Mutating a nanobody against a TfoX/Sxy family protein

Our target is a TfoX/Sxy family DNA transformation protein from Actinospicaceae: MGTVIHGLSIDRAVNIGPVLSARLRSVGIESLEQLKRQGALEVWQLIAEQTPPEECVHTLLALEGAIRATRWTAIDQAERDRLVAAAGLDG

Our starting binder is a nanobody, numbered sequentially along its chain: QVQLQESGGGLVQAGGSLRLSCAASGSISDAIAVGWYRQAPGKQREFVAISFGSQENYAGSVKGRFTISRDNAKNTVYLQMNSLEPEDTAVYYCNVKIGGRSYWGQGTQVTVSA

The predicted pose of the binder on its target:
Amino acid sequence: MGTVIHGLSIDRAVNIGPVLSARLRSVGIESLEQLKRQGALEVWQLIAEQTPPEECVHTLLALEGAIRATRWTAIDQAERDRLVAAAGLDG
Amino acid sequence: QVQLQESGGGLVQAGGSLRLSCAASGSISDAIAVGWYRQAPGKQREFVAISFGSQENYAGSVKGRFTISRDNAKNTVYLQMNSLEPEDTAVYYCNVKIGGRSYWGQGTQVTVSA
Repeated sequence: MGTVIHGLSIDRAVNIGPVLSARLRSVGIESLEQLKRQGALEVWQLIAEQTPPEECVHTLLALEGAIRATRWTAIDQAERDRLVAAAGLDG
Repeated sequence: QVQLQESGGGLVQAGGSLRLSCAASGSISDAIAVGWYRQAPGKQREFVAISFGSQENYAGSVKGRFTISRDNAKNTVYLQMNSLEPEDTAVYYCNVKIGGRSYWGQGTQVTVSA
């Protein structure tokens, strides 16, 4: 267990608004450092039940963008496509 | 279909310990996460602890005092609760996430007296 959970509060991270923040906190993700440690795909799976189907791709990309400290639209298209495929959302 | 049943709740004095168990009717080996939540009277259900992958996360109010674990061979999830405080009084619910679904137990009452 990391003793340093001093990272940015999850509700202040890039791409993460109040609704997504609440979903993340409901599974114990309270900071950007925790999100980075767990990874976007795994965290996305944990909150999948709470995520409307039409928001699934955006949520996955928002989490990855937050980890990279960048807007999700700045993630290049090839990498976005790989993430979507890894989550089983490319069909 | 997995059914969950919690046990081990009860009345305990502040500073005391309890161990909650959550027995599953089927295999939990494929669960992506196991967790505990609680609900105090007049409040919404709140997160307590979750185990997923090789990681464990805890609500700040219980970190260092509560430990989640599971025994896949026994299909059981545990919550060890130490240094209990009156604010820990609540019904505790087990949650298991398998196949994109959450399964919930019926809850077990924990009451911590001053």

Every structure and outcome here is a computed view of the interface, not a laboratory result.

We begin by mutating the binder's Ile32 to Leu and Phe52 to Leu, and under these mutations the interface is predicted to become stronger. In CDR1, Ile32 touches only the target's Gln45, whereas Leu32 also reaches Glu42 and Leu46 on that helix. In CDR2, Leu52 keeps the old ring's contacts with target Gln38 and Leu46, and both its backbone and the binder's Gln55 gain hydrogen bonds to Gln38. The leucines may fit more closely. We carry both forward in the template, our best design so far.

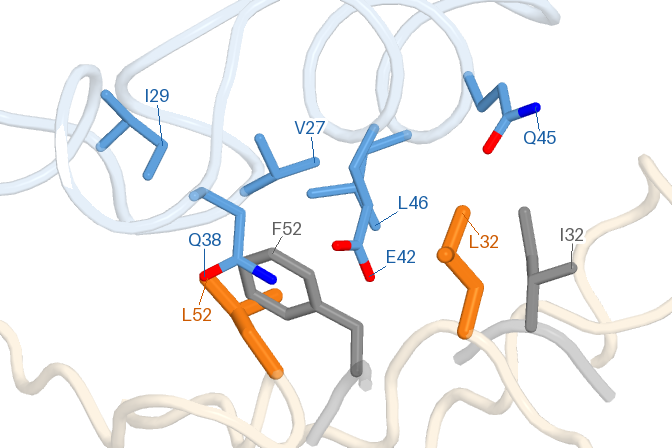
Ile32 to Leu and Phe52 to Leu near target Gln38, Glu42, Gln45 and Leu46, with old side chains gray, new ones orange and target residues blue. Only one of the repeated predictions is pictured each time, with dashes for its possible hydrogen bonds; the text follows the consensus of the predictions, so the two can differ.

Once Gly53 to Arg, Gln55 to Trp and Gly100 to Thr are in the sequence, predicted affinity is higher. Both glycines offer little contact, but Arg53 forms a salt bridge with target Glu42, and Thr100, in CDR3, rests against target Trp44, Gln45 and Ala48. Trp55 gives up hydrogen bonds to target Gln34 and Arg37, but still lies against both, reaches Ile29 and keeps the bond to Gln38. The binder's Asn57 also gains a hydrogen bond to target Glu30. Added packing and charge pairing plausibly outweigh several lost hydrogen bonds, and all three mutations join the template.

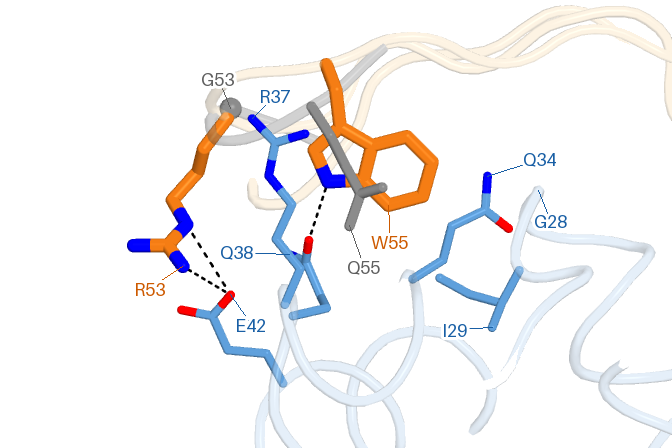
Gly53 to Arg and Gln55 to Trp, with target Ile29, Gln34, Arg37, Gln38 and Glu42.

The binder with Ser54 to Glu and Ser102 to Gln is a weaker predicted hit than the template. Ser54 grazes target Arg37, while Glu54 finds no lasting partner despite its complementary charge. Gln102 lies against target Glu49 and bonds to it through the backbone, replacing serine's hydrogen bond. These contacts do not clearly explain the decline, and we keep the template.

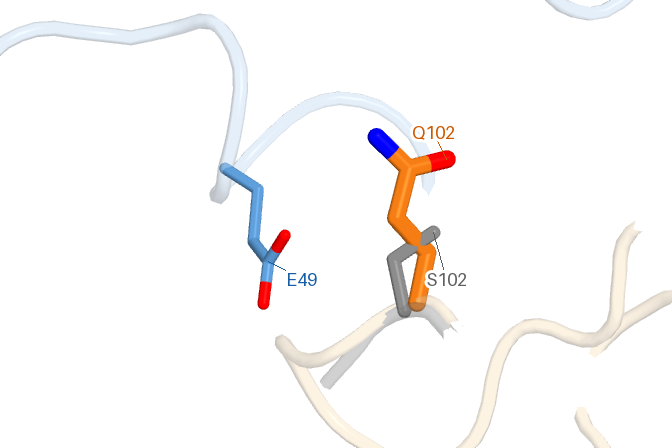
Ser102 to Gln, beside target Glu49.

The next step assesses Trp55 to Leu, Thr100 to Ser and Ser102 to His, and modelled binding is far weaker than the template's. No reliable placement on the target emerges. Smaller side chains at 55 and 100 might sacrifice packing around target Ile29 and Trp44, but we cannot separate that from the histidine's effect.

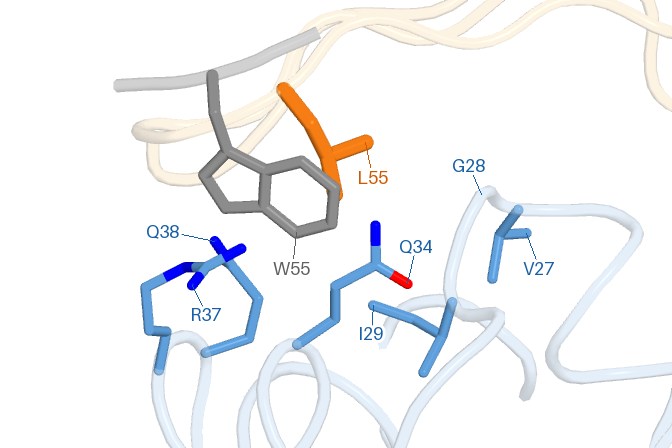
Trp55 to Leu, with target Ile29, Gln34, Arg37 and Gln38.

Carrying Leu32 to Met, Leu52 to Thr and Asn57 to Thr, the binder forms a weaker predicted interaction. Met32 preserves leucine's contacts. Thr52, however, loses target Leu46 and only brushes Gln38, while Thr57 loses the hydrogen bonds to the target's Gly28 backbone and Glu30. That makes the CDR2 mutations the likelier cause.

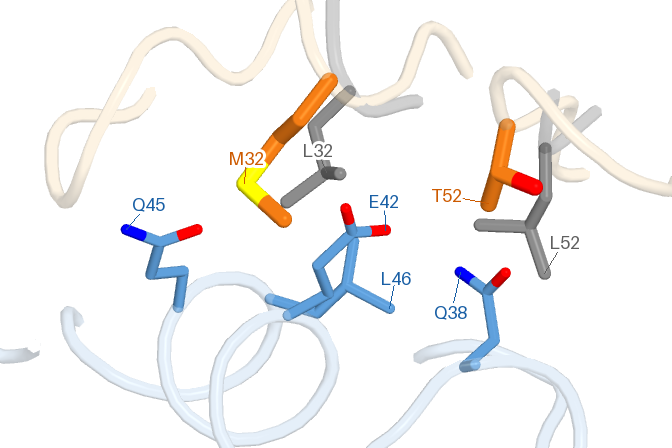
Leu32 to Met and Leu52 to Thr, with target Gln38, Glu42, Gln45 and Leu46.

If the binder undergoes Lys97 to Ile and Ser102 to Ile, both in CDR3, its complex is expected to form less readily. Ile97 touches target Leu46 as lysine does, and Ile102 meets Glu49 through packing and a backbone hydrogen bond. Removing a positive charge and a hydroxyl near that acid may be costly. The binder's Trp55 and Asn57 also lose their bonds to target Gln38 and Glu30.

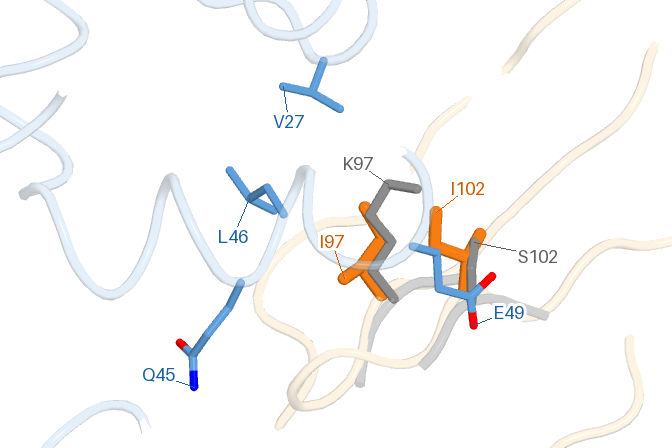
Lys97 to Ile and Ser102 to Ile, with target Leu46 and Glu49.

Under Leu32 to Ile, Trp55 to Phe and Thr100 to Gly, the modelled interface becomes much weaker. Ile32 loses target Glu42, and Gly100 has no side chain to lay against the helix. Phe55 retains target Ile29 and Gln34, but loses Arg37 and the hydrogen bond to Gln38, as we might expect of a smaller ring without a donor.

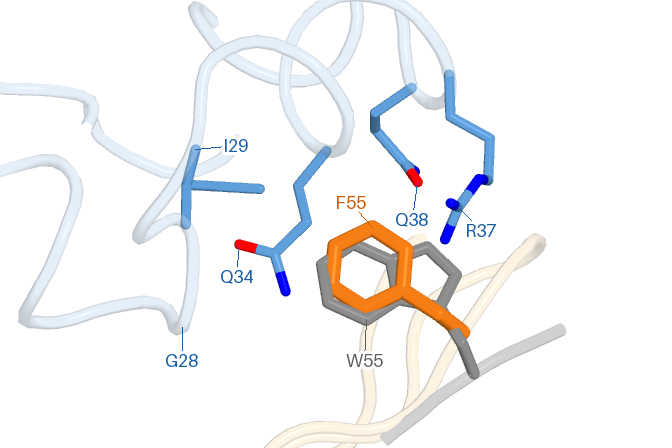
Trp55 to Phe, with target Ile29, Gln34, Arg37 and Gln38.

Once we introduce Leu32 to Thr, Thr100 to Ile and Ser102 to Ile, computed affinity is far lower. The binder's position is too uncertain to read contacts from. Shortening residue 32 and removing the hydroxyl beside target Glu49 are possible costs.

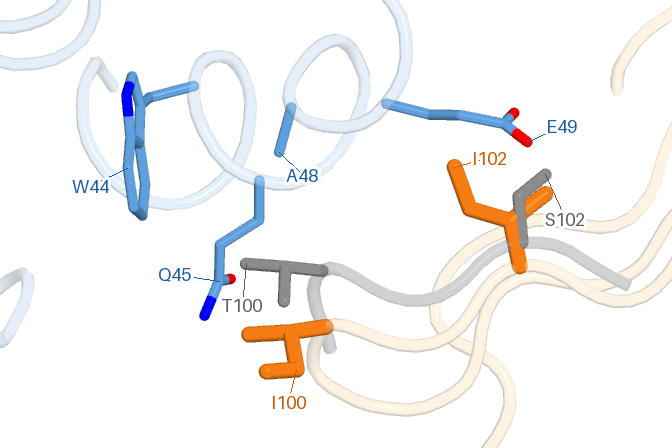
Thr100 to Ile and Ser102 to Ile, laid onto the template's pose near target Trp44, Gln45, Ala48 and Glu49.

With Ile50 to Lys and Ser54 to Ala, both in CDR2, the binder is a much weaker predicted hit. In the template, Ile50 sits against target Val27, and this variant has no dependable bound arrangement. A charge at that hydrophobic contact is a plausible cause, though this step does not isolate it.

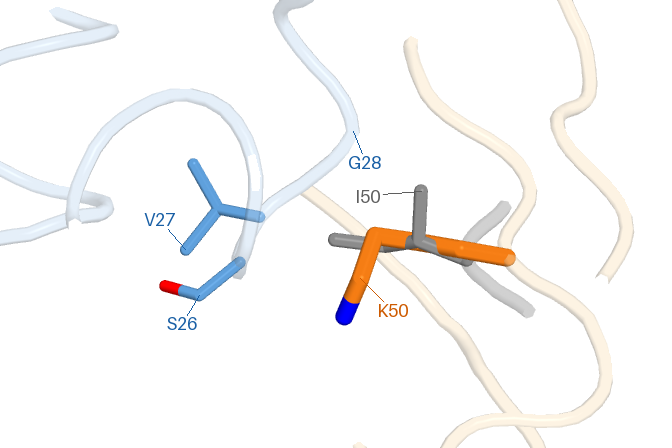
Ile50 to Lys, with target Ser26, Val27 and Gly28.

Now we assess Ile50 to Thr, Asn57 to Asp and Ser102 to Thr, and predicted binding is far weaker than the template's. Again, there is no trustworthy complex to inspect. Thr50 would offer target Val27 less hydrophobic surface, and Asp57 would replace a hydrogen bond donor with a negative charge beside target Glu30.

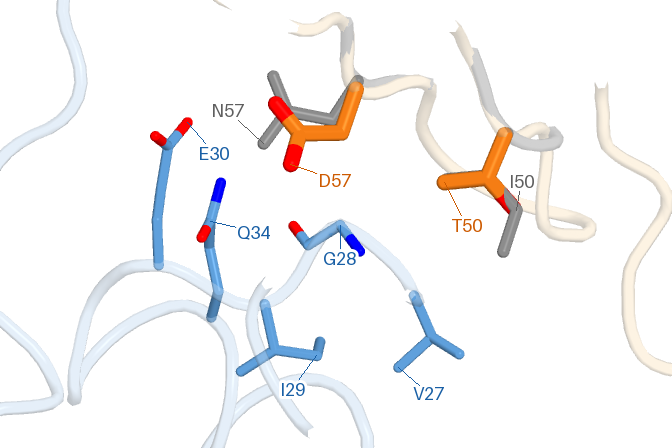
Ile50 to Thr and Asn57 to Asp, laid onto the template's pose near target Val27, Gly28 and Glu30.

Carrying Arg53 to Gly and Gly99 to Ser, the binder makes a weaker computed interaction. The salt bridge to target Glu42 disappears, while residue 99, in CDR3, only skims target Gln45 either way. The lost charge pair seems the simpler explanation.

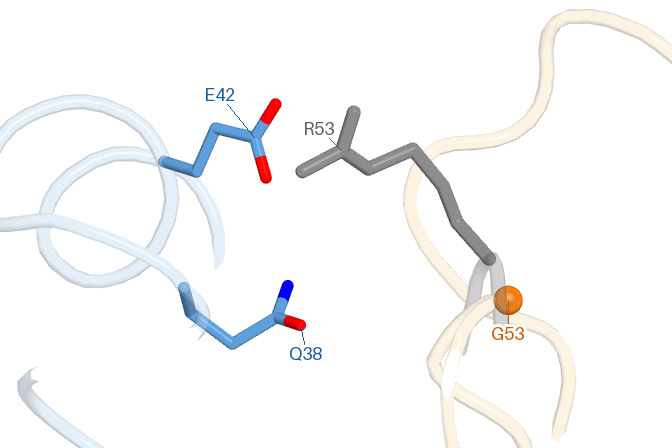
Arg53 to Gly, with target Gln38 and Glu42.

If we mutate Ile50 to Tyr and Gly99 to Asn, the complex is predicted to form less readily. Tyr50 still touches target Val27, Asn99 stays marginal, and the binder's Lys97 even gains a salt bridge to target Glu49. But Trp55 loses target Ile29 and its bond to Gln38, and Asn57 loses its bond to target Gly28. Perhaps the bulky ring displaces its CDR2 neighbours.

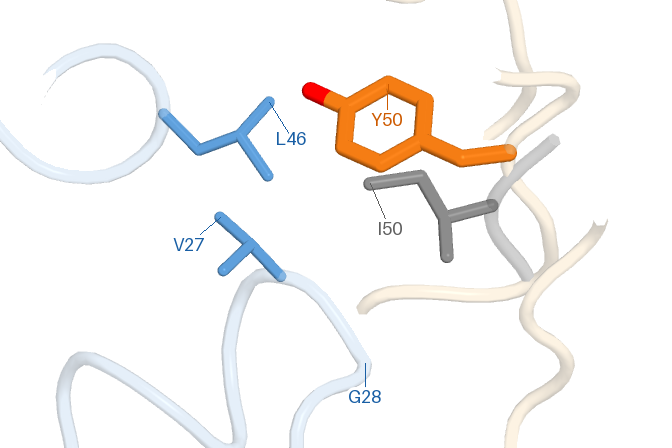
Ile50 to Tyr, with target Val27, Gly28 and Leu46.

Under Arg53 to Asn and Trp55 to Gln, the predicted interface becomes far weaker. Asn53 reduces the salt bridge with target Glu42 to a hydrogen bond. Gln55 bonds to target Arg37 but no longer covers Ile29 or Gln34. Neutral amides appear to be poor substitutes for a charge and a broad ring.

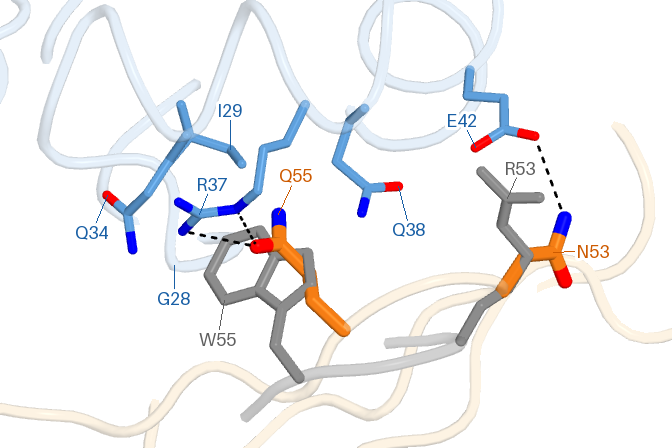
Arg53 to Asn and Trp55 to Gln, with target Ile29, Gln34, Arg37 and Glu42.

Once Leu52 to Pro and Gly99 to Met are in place, expected affinity is much lower. Pro52 keeps target Gln38 but loses Leu46, and Met99 hardly engages Gln45. Elsewhere, the binder's Phe47 and Thr100 lose target Ser26 and Trp44, respectively, so proline's constrained backbone may alter how the binder sits.

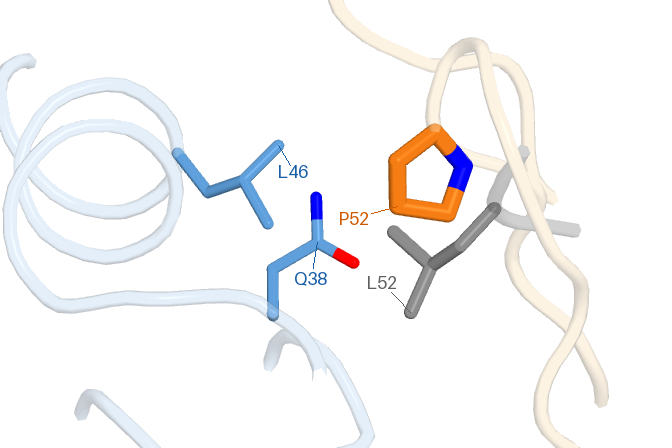
Leu52 to Pro, with target Gln38 and Leu46.

The binder with Leu32 to Ser and Leu52 to Ile is a far weaker modelled hit. Ile52 retains target Gln38 and Leu46, but little Ser32 makes no persistent contact. We can reasonably suspect the lost packing against target Glu42, Gln45 and Leu46.

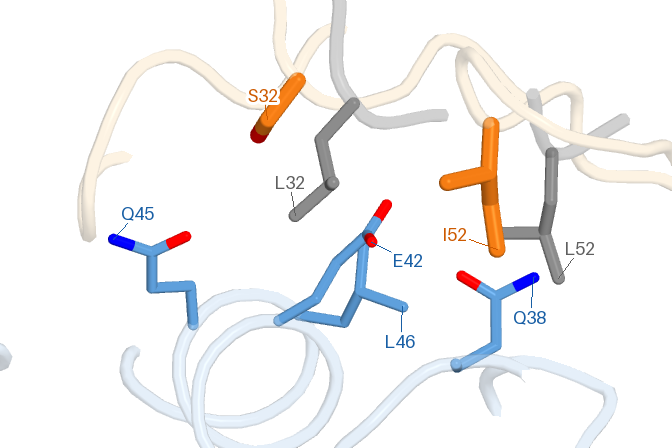
Leu32 to Ser and Leu52 to Ile, with target Gln38, Glu42, Gln45 and Leu46.

Our next step assesses Leu32 to Lys and Gly99 to Ala, and computed binding is much weaker than the template's. Lysine could in principle pair with target Glu42, yet it only grazes Gln45, as does Ala99. This patch seems to reward hydrophobic packing from residue 32 more than charge.

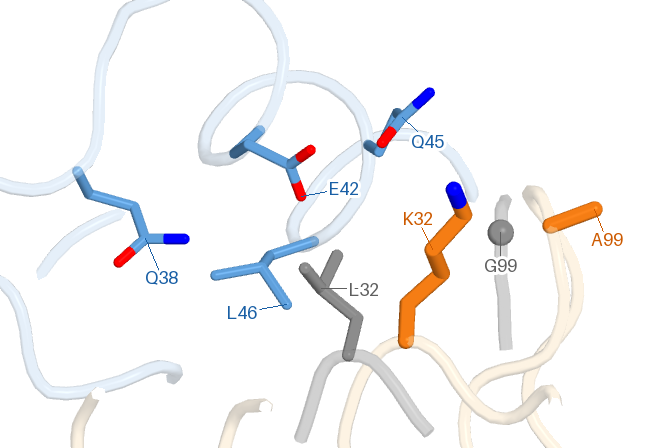
Leu32 to Lys and Gly99 to Ala, with target Glu42, Gln45 and Leu46.

Carrying Ser54 to Asp and Tyr58 to Ser, both in CDR2, the binder forms a stronger predicted interaction. Asp54 turns a glancing contact with target Arg37 into a salt bridge. Ser58 just brushes target Glu30, where tyrosine has no stable contact. The bridge is a plausible contributor, and since the earlier Glu54 forms none, side chain length may matter. Neither mutation is tested alone, and both enter the template.

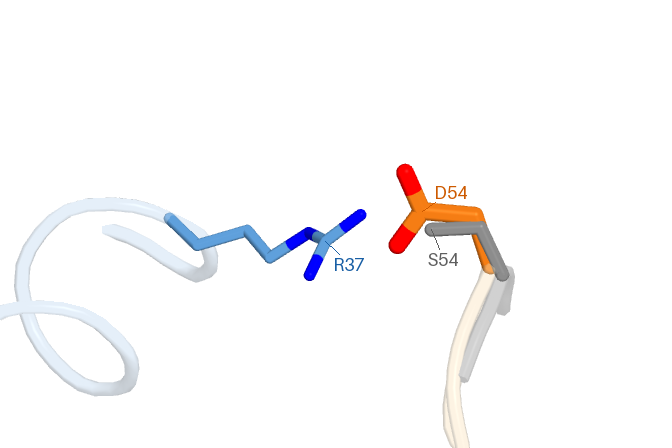
Ser54 to Asp, beside target Arg37.

If this template undergoes Gly99 to Ser and Ser102 to His, its complex is expected to form far less readily. No convincing binding geometry emerges. Histidine may disrupt the hydrogen bond to target Glu49, though losing glycine's flexibility could also matter.

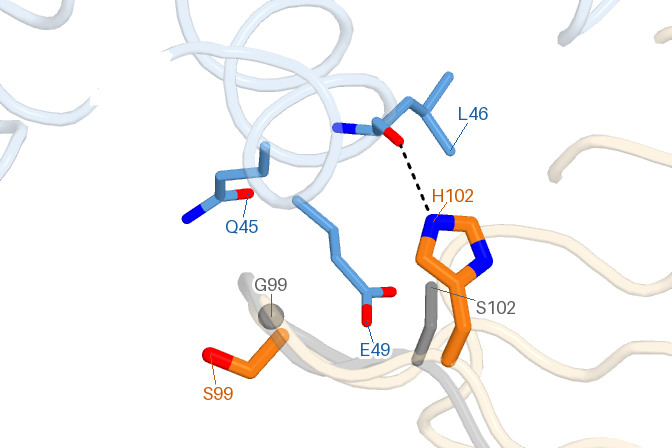
Gly99 to Ser and Ser102 to His, with target Gln45, Leu46 and Glu49.

Our best design therefore carries Leu32, Leu52, Arg53, Asp54, Trp55, Ser58 and Thr100. It is predicted to bind far better than the starting nanobody, with moderate confidence in the modelled interface.

Here is its sequence: QVQLQESGGGLVQAGGSLRLSCAASGSISDALAVGWYRQAPGKQREFVAISLRDWENSAGSVKGRFTISRDNAKNTVYLQMNSLEPEDTAVYYCNVKIGTRSYWGQGTQVTVSA

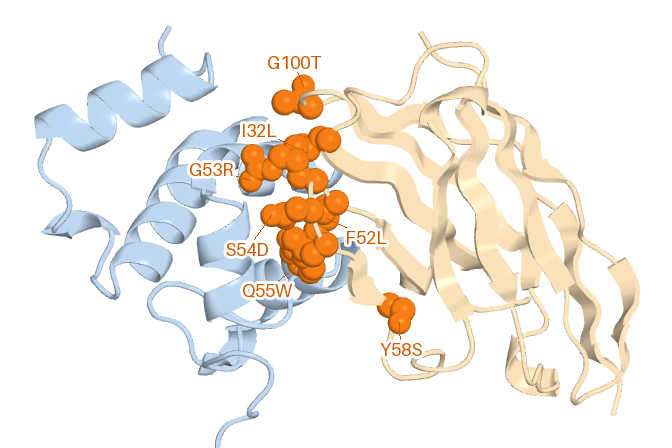
The whole final complex, with the target pale blue, the binder pale orange and side chains that differ from the start as orange spheres.

So what does this target want? The predictions favor medium-sized hydrophobic side chains, with Leu32 and Leu52 around target Leu46, and Ile50 on target Val27. They favor a broad ring that can hydrogen bond, Trp55, across target Ile29, Gln34, Arg37 and Gln38, and a compact Thr100 against target Trp44, Gln45 and Ala48.

Around that packing, they favor matched polar partners: Arg53 for target Glu42, Asp54 for target Arg37, Asn57 for target Gly28 and Glu30, and a small Ser102 for target Glu49. The binder's Lys97 adds packing on target Leu46, while its untested framework residues Tyr37, Phe47 and Trp104 supply contacts around target Ser26 and Glu49.

Because the mutations come in groups, our cautions are inferences. The predictions disfavor polar residues at 32, polar or bulky ones at 50, proline or threonine at 52, and smaller replacements for Arg53 or Trp55. Every variant that replaces the binder's Asn57, Gly99 or Ser102 also fares worse, so they favor leaving those in place.